A site built largely from β-strands poses a mixed chemical problem. Its exposed backbone groups need hydrogen-bond partners in exact positions, while its side chains, here ranging from a broad tryptophan to small alanines and valines, present an uneven surface to cover. The target was a DUF3592 domain-containing protein from Bifidobacterium, possibly a single domain of it, and the binder was a nanobody.

Target sequence: MFGASRRRTAACWGTIVRNGRLGGSGTISVTVEFQVNGVVFRFEEPLHMKSSAIKIGPIPVGQRWTPVMEHTDVGDAVVVCFDPANPRNAAMRDNVGGITVE

Starting nanobody: QVQLVESGGGLVQAGGSLRLSCAASGSISSIKYMGWYRQAPGKQRDFLAVIAKRGRTNYADSVKGRFTISRDNAKNTAYLQMNSLKVEDTAVYYCAAQLNPYTANFYWGQGTQVTVSS

In silico complex, binder last:
Amino acid sequence: MFGASRRRTAACWGTIVRNGRLGGSGTISVTVEFQVNGVVFRFEEPLHMKSSAIKIGPIPVGQRWTPVMEHTDVGDAVVVCFDPANPRNAAMRDNVGGITVE
Amino acid sequence: QVQLVESGGGLVQAGGSLRLSCAASGSISSIKYMGWYRQAPGKQRDFLAVIAKRGRTNYADSVKGRFTISRDNAKNTAYLQMNSLKVEDTAVYYCAAQLNPYTANFYWGQGTQVTVSS
């Protein structure tokens, strides 16, 4: 893991093939599939989350946690950064910031 | 079987613009994603942009703000509008298509040369 992100010098698009869910309602992780030179790779990545206020008019009444990434549904295309020497070392480019659910 | 044919490449002065087209034909009942890559001599093939059937896009950081991908679903054609071209954009540009989001069914065009002169 240490220094692994610096080796991810290549990029491609990948596809979300599965959601991980909390209690069957909110998506907290995704499984991504991508291809390098005809070989399919797959990884699961916890989604980085951000909070926003739940409001009635201008008045905040609670907090909502949503993914930092805009599109996390099965079938969505995402940008995958990967190590061309070891494509198993891969991550979603836009899954950054916020916090992860552990 | 899917065939992809790129067009619109050529020679352009730095600062200029080009629009690439990629027409898909064959067994193309539904193309989910279309996108563009490029490859300069001696370099690896670089991802540029992808567009979903419903219009969602993603771009490589190197081309954000200068390149715009679009598609015409009725024609199964994707476009890459390239503005503010630089000498470093010189490459062969490849179209790619994916019919099924759950598989590695990627189809590639033969490429079109873009050359940017100073």
């Amino acid at each position: 893991m240490f220094g692994a992100s610096r080796r991810r010098t290549a990029a491609c698009w990948g596809t979300i093939v599965r959601n991980g869910r909390l209690g069957g309602s909110g998506t907290i992780s995704v499984t991504v599939e991508f291809q390098v030179n005809g070989v399919v790779f797959r990884f699961e990545e916890p989604l980085h989350m951000k909070s926003s206020a739940i409001k009635i008019g201008p008045i905040p009444v609670g907090q909502r946690w949503t993914p930092v990434m805009e599109h996390t549904d099965v079938g969505d295309a995402v940008v995958v950064c990967f190590d061309p020497a070891n494509p198993r070392n891969a991550a979603m480019r836009d899954n950054v910031g916020g916090i992860t659910v552990e | 079987q899917v065939q992809l044919v790129e067009s619109g490449g050529g020679l352009v002065q730095a600062g200029g613009s080009l629009r690439l087209s990629c027409a898909a034909s064959g067994s193309i009942s539904s193309i989910k994603y279309m996108g563009w890559y490029r490859q300069a001599p001696g370099k690896q093939r670089d991802f540029l942009a992808v567009i979903a059937k419903r219009g969602r896009t993603n771009y490589a950081d190197s081309v954000k703000g200068r390149f715009t991908i679009s598609r015409d679903n009725a024609k199964n054609t994707a476009y890459l509008q390239m503005n503010s071209l630089k000498v470093e954009d010189t490459a062969v540009y490849y179209c790619a298509a994916q019919l099924n989001p759950y598989t590695a069914n990627f189809y590639w065009g033969q490429g079109t040369q873009v050359t940017v002169s100073s």

Residues are numbered sequentially along each chain, without an antibody numbering scheme. All structures and binding outcomes described here were computational predictions, not experimental measurements.

In the starting model, the binder's Tyr33, Tyr37, Phe47, Val50, Ala96, Gln98 and Phe106 surrounded the target's Trp13, and binder Asp61 formed a salt bridge with target Arg93.

The first design combined Y33K and P101R. Tyr33, in CDR1, had packed against the target's Trp13 and Ala77 and hydrogen-bonded to the backbone of Gly75 and Ala77; Pro101, in CDR3, had rested on target Thr15 and Gly75, with a backbone hydrogen bond to Thr15. The design ranked far worse than the start. No reliable pose emerged, perhaps because flexible cations were poor replacements for two rings on an uncharged patch.

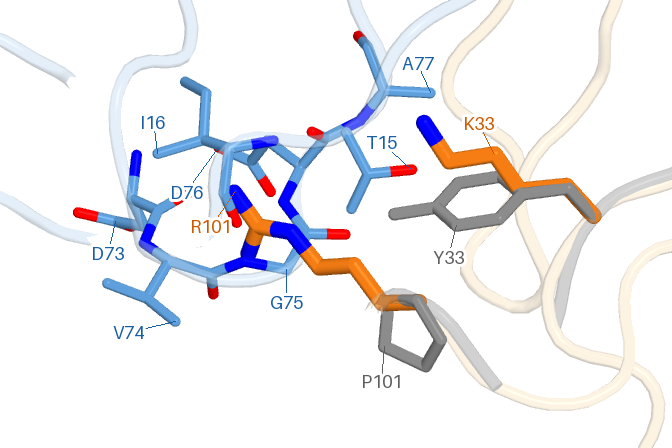
Y33K and P101R laid onto the earlier pose near target Thr15, Gly75 and Ala77, with old side chains gray, new ones orange and target residues blue. Dashes in these pictures mark polar contacts in a single prediction; the text goes by what most predictions agree on, which may be fewer bonds.

The next design paired Y33W with N58D in CDR2, where asparagine had touched the target's Val79. It scored far below the start, and its placement was uncertain. Tryptophan kept an aromatic face but lacked tyrosine's hydroxyl, and aspartate would have brought charge to a nonpolar contact; either could have been responsible.

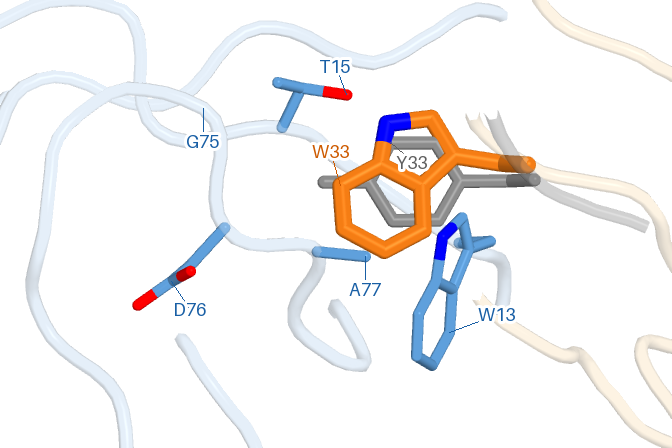
Y33W beside target Trp13, Gly75 and Ala77.

G35V added a side chain where glycine had only grazed the target's Trp13, while P101I replaced the proline lying on target Thr15 and Gly75. Computed binding went down sharply, with no dependable pose. Valine may have crowded the indole, although a change in CDR3 shape was also possible.

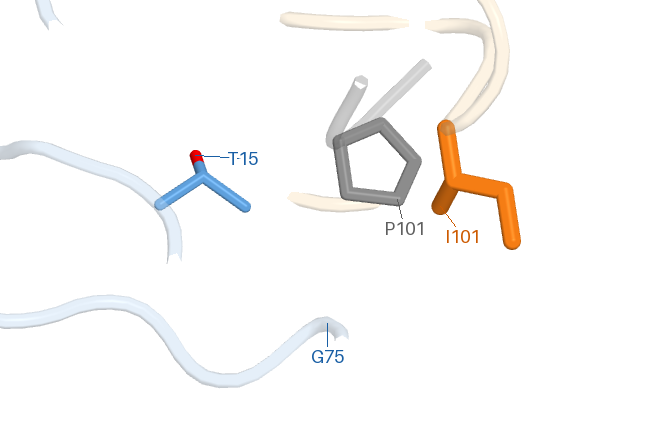
P101I laid onto the earlier pose, with target Thr15 and Gly75.

A104M and F106Q both lay in CDR3. Ala104 had packed on the target's Gln35 and bonded to it through the backbone, and Phe106 had leaned on target Trp13. This design ranked better and became the best so far. Met104 kept the bond and reached target Phe34 and Val40, whereas Gln106 made only glancing contacts. The added hydrophobic packing plausibly helped, though the two effects were not separated.

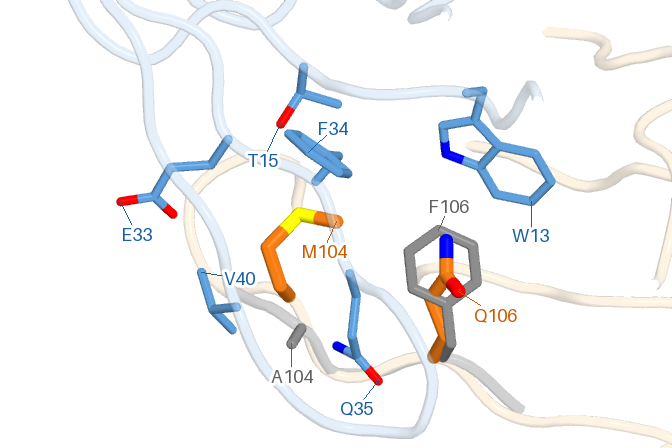
A104M and F106Q among target Trp13, Gln35, Phe34 and Val40.

To that design were added Y59F, P101A and Q106F. Tyr59 had made a backbone hydrogen bond to the target's Arg93, Pro101 had contacted target Thr15 and Gly75, and Gln106 had skimmed target Trp13 and Gln35. Computed binding went up, and all three were carried forward. Both backbone bonds survived, Ala101 packed on Thr15 as well as Gly75, and Phe106 returned to Trp13. These small packing gains may have added up.

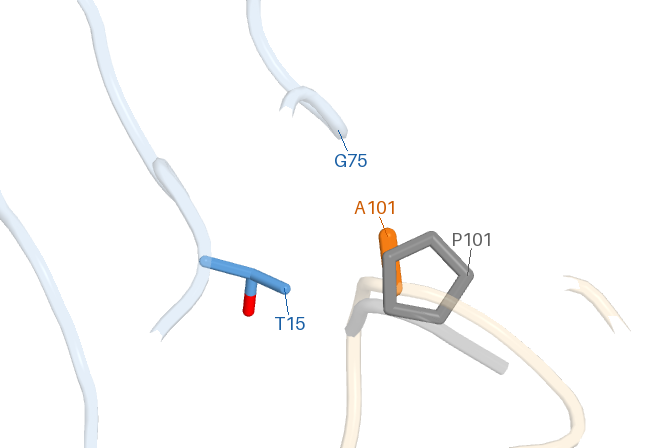
P101A against target Thr15 and Gly75.

Y33K was then combined with F59W and A101P. Tyr33 had covered the target's Trp13, Thr15 and Ala77, while Phe59 and Ala101 had held the backbone bonds to target Arg93 and Thr15. The design ranked far worse than the best so far and could not be placed with confidence. Since proline at 101 had been accommodated earlier, suspicion fell mainly on the recurring loss of Tyr33.

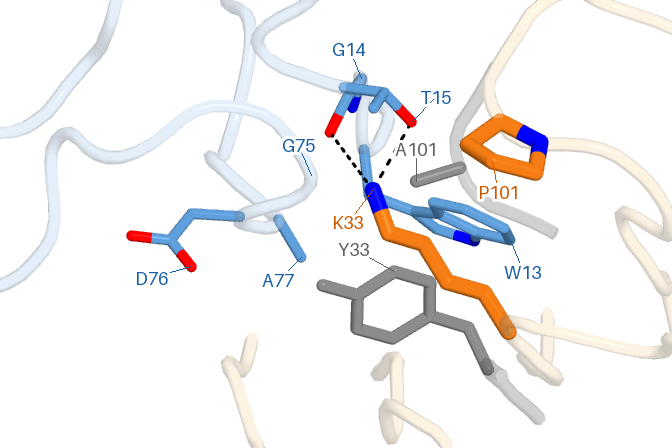
Y33K and A101P near target Trp13, Thr15, Gly75 and Ala77.

R56S and M104G shortened two long side chains. Arg56, in CDR2, had packed on the target's His71 and bonded to the Ala77 backbone; Met104 had spanned target Glu33, Phe34, Gln35 and Val40. The ranking was essentially unchanged, and neither substitution was kept. Ser56 scarcely met His71 and Gly104 had no stable contact, but binder Asn58 took up a bond to the Ala77 backbone and Val50 gained packing there. Such rearrangement may have offset the losses.

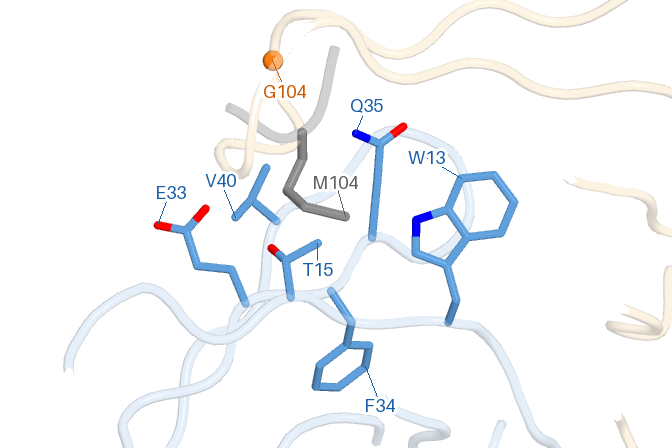
M104G opposite target Glu33, Phe34, Gln35 and Val40.

Y33R, G35L and V50H altered three neighbours of the target's Trp13: tyrosine and valine had packed on it, and glycine had just brushed it. The result scored far below the best design so far, without a credible pose. Added charge, bulk and polarity probably disrupted the fit around the indole.

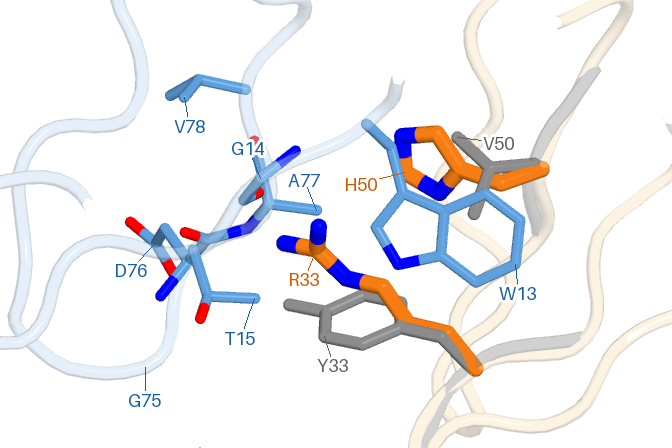
Y33R and V50H laid onto the earlier pose, around target Trp13 and Ala77.

N58E replaced an asparagine that touched the target's Val79 and hydrogen-bonded to Arg93, and Q98N shortened a CDR3 glutamine bonded to target Trp13. Computed binding fell steeply. Glu58 gained a salt bridge with Arg93 but sat close to the like charge of target Asp94. Asn98 packed on Trp13 without the hydrogen bond, and binder Ala101 lost its bond to target Thr15. Repulsion and lost bonds apparently outweighed the new ion pair.

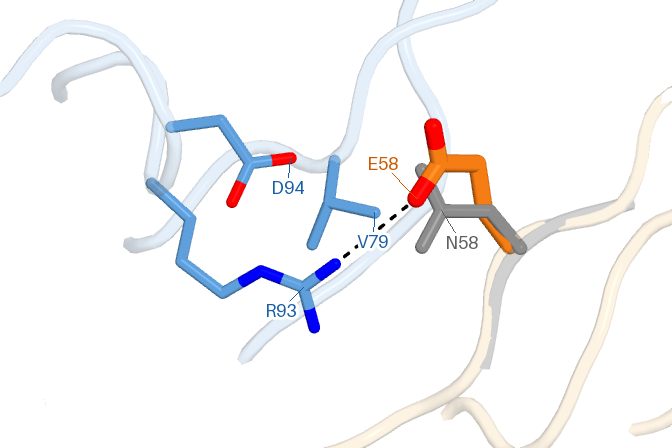
N58E with target Val79, Arg93 and Asp94.

R56I came with F106Q, replacing the arginine on the target's His71 and Ala77 and the phenylalanine on target Trp13. This design scored above the best so far and succeeded it. Ile56 still packed on His71, binder Asn58 bonded to the Ala77 backbone, and Gln106 settled against target Gln35. Improvements had now accompanied exchanges in both directions at 106, so the contacts offered no simple explanation.

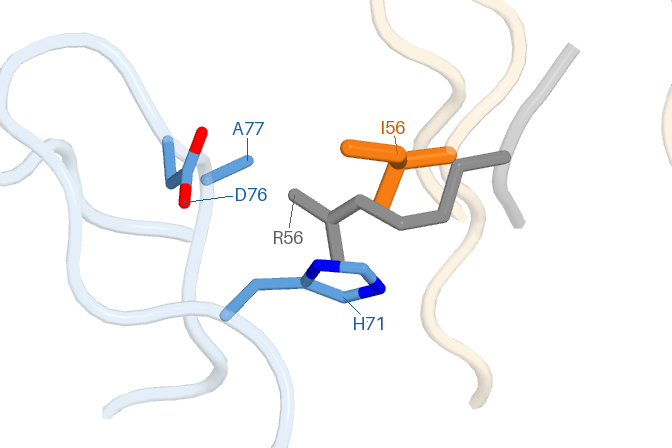
R56I near target His71, Asp76 and Ala77.

G35M and V50Y enlarged the glycine that bordered the target's Trp13 and the valine that packed on it. The design ranked far worse. The nanobody adopted a different pose, with Tyr50 on the target's Ile56 and Ile59, and Met35 faintly touching target Ile56 and Gly57. The larger side chains had probably left too little room for Trp13.

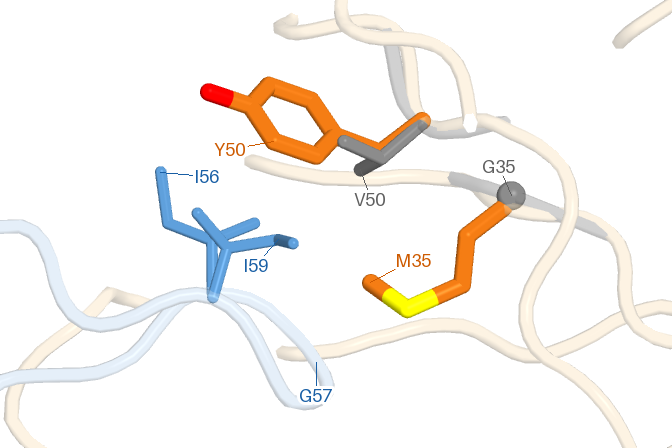
V50Y and G35M by target Ile56, Gly57 and Ile59, with the earlier binder laid onto the variant's pose.

V50I added one carbon to the valine on the target's Trp13, and M104V replaced a methionine that contacted target Gln35 and Val40. Computed binding dropped a long way. Both new residues kept those contacts, and hydrogen bonds were gained elsewhere, although binder Tyr33 lost packing on target Thr15 and Gly75. The contacts did not account for so large a fall.

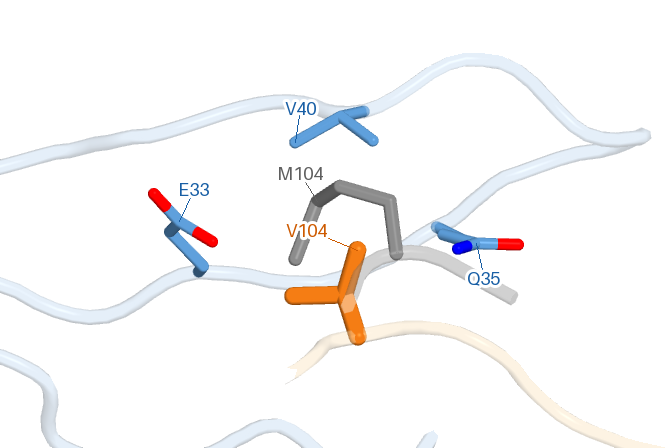
M104V beside target Glu33, Gln35 and Val40.

I56L exchanged isomers at the target's His71, while Y102M removed a CDR3 tyrosine then resting on target Val17. The pair scored far below the best design so far. Leu56 still packed on His71, but Met102 made only marginal contacts, and binder Gln106 left target Gln35. Loss of the aromatic ring seemed the likelier cause.

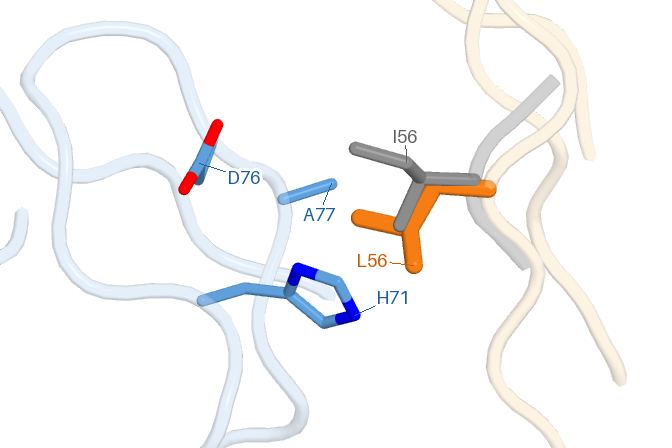
I56L near target His71, Asp76 and Ala77.

I56R and N58L followed in CDR2. Ile56 had touched the target's His71, and Asn58 had packed on target Val79 and bonded to the Ala77 backbone. The design ranked better and was carried forward. Leu58 lay across Ala77, Val78 and Val79, while binder Arg56 and Tyr33 regained their bonds to the Ala77 backbone. Leucine probably suited this nonpolar stretch, with its neighbours meeting the backbone's polar needs.

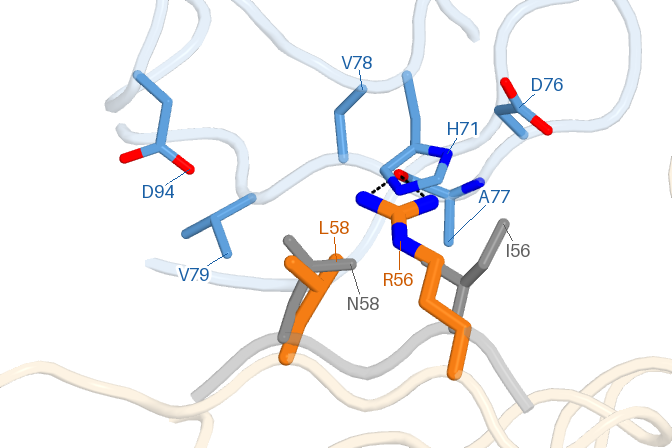
N58L and I56R along target His71, Ala77, Val78 and Val79.

R56V removed the arginine that contacted the target's His71 and Ala77, and A101Y enlarged the alanine at target Thr15 and Gly75. Computed binding went down. Val56 kept only the His71 packing. Tyr101 reached target Val74, but binder Tyr102 lost that contact and Met104 lost two of its own, suggesting that the new ring displaced its neighbours.

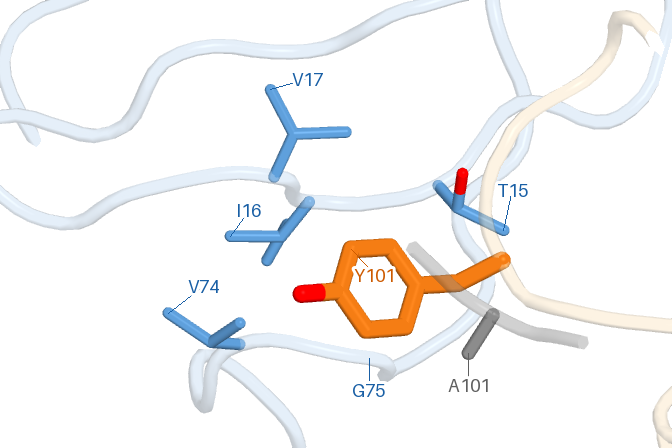
A101Y near target Thr15, Val74 and Gly75.

L58N and M104P replaced the leucine on the target's Ala77 to Val79 and a methionine that by then touched target Gly14, Thr15, Glu33 to Gln35 and Val40. This design ranked far worse. Asn58 packed only on Val79, though it bonded to target Arg93; Pro104 retained just Val40 and the Gln35 backbone bond; and binder Arg56 lost its bond to Ala77. Thinner packing at both positions was the likely reason.

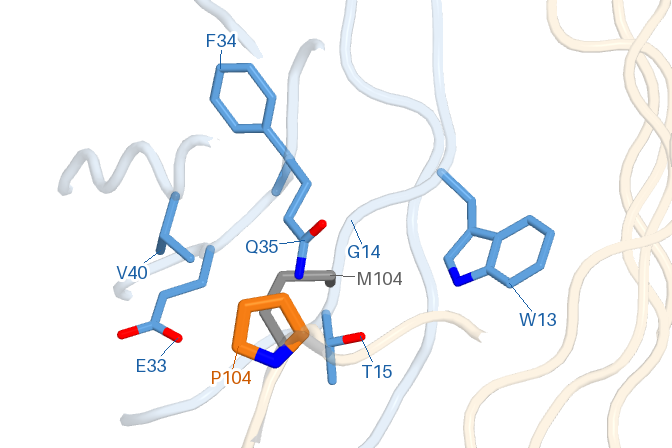
M104P among target Thr15, Phe34, Gln35 and Val40.

The best design overall was therefore the one obtained with I56R and N58L. It differed from the start by N58L, Y59F, P101A, A104M and F106Q, ranked far better, and had a confidently predicted interface.

Final nanobody: QVQLVESGGGLVQAGGSLRLSCAASGSISSIKYMGWYRQAPGKQRDFLAVIAKRGRTLFADSVKGRFTISRDNAKNTAYLQMNSLKVEDTAVYYCAAQLNAYTMNQYWGQGTQVTVSS

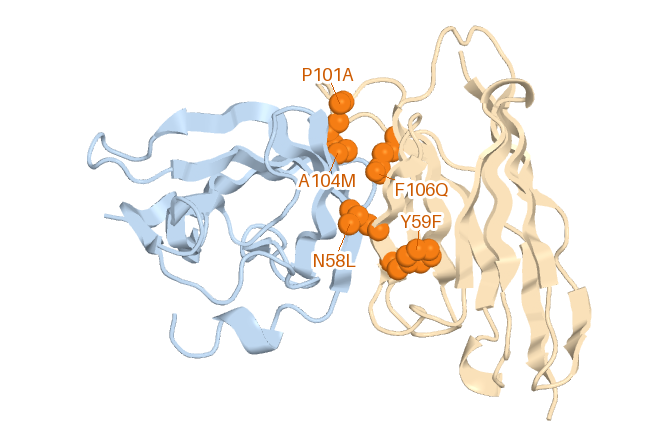
The whole final complex, with the target pale blue, the binder pale orange and the side chains that differ from the start as orange spheres.

Because substitutions always came in groups, preferences at single positions remained inferences. The predictions favored a close fit around the target's Trp13, with binder Tyr33 supplying a ring and hydrogen bonds, Gly35 leaving space, Val50 packing compactly and Gln98 reaching the indole, supported by Tyr37 and Phe47. Around this core they favored leucine at 58 on the target's nonpolar strand, a small residue at 101, tyrosine at 102 and methionine at 104, although glycine there was tolerated alongside R56S. Backbone bonds from binder positions 59, 101 and 104 and the Asp61 salt bridge with target Arg93 completed the interface, while 56 and 106 accepted more than one chemistry. The computed rankings argued against replacing Tyr33, enlarging 35 or 50, and placing an acidic side chain at 58, near the target's Asp94.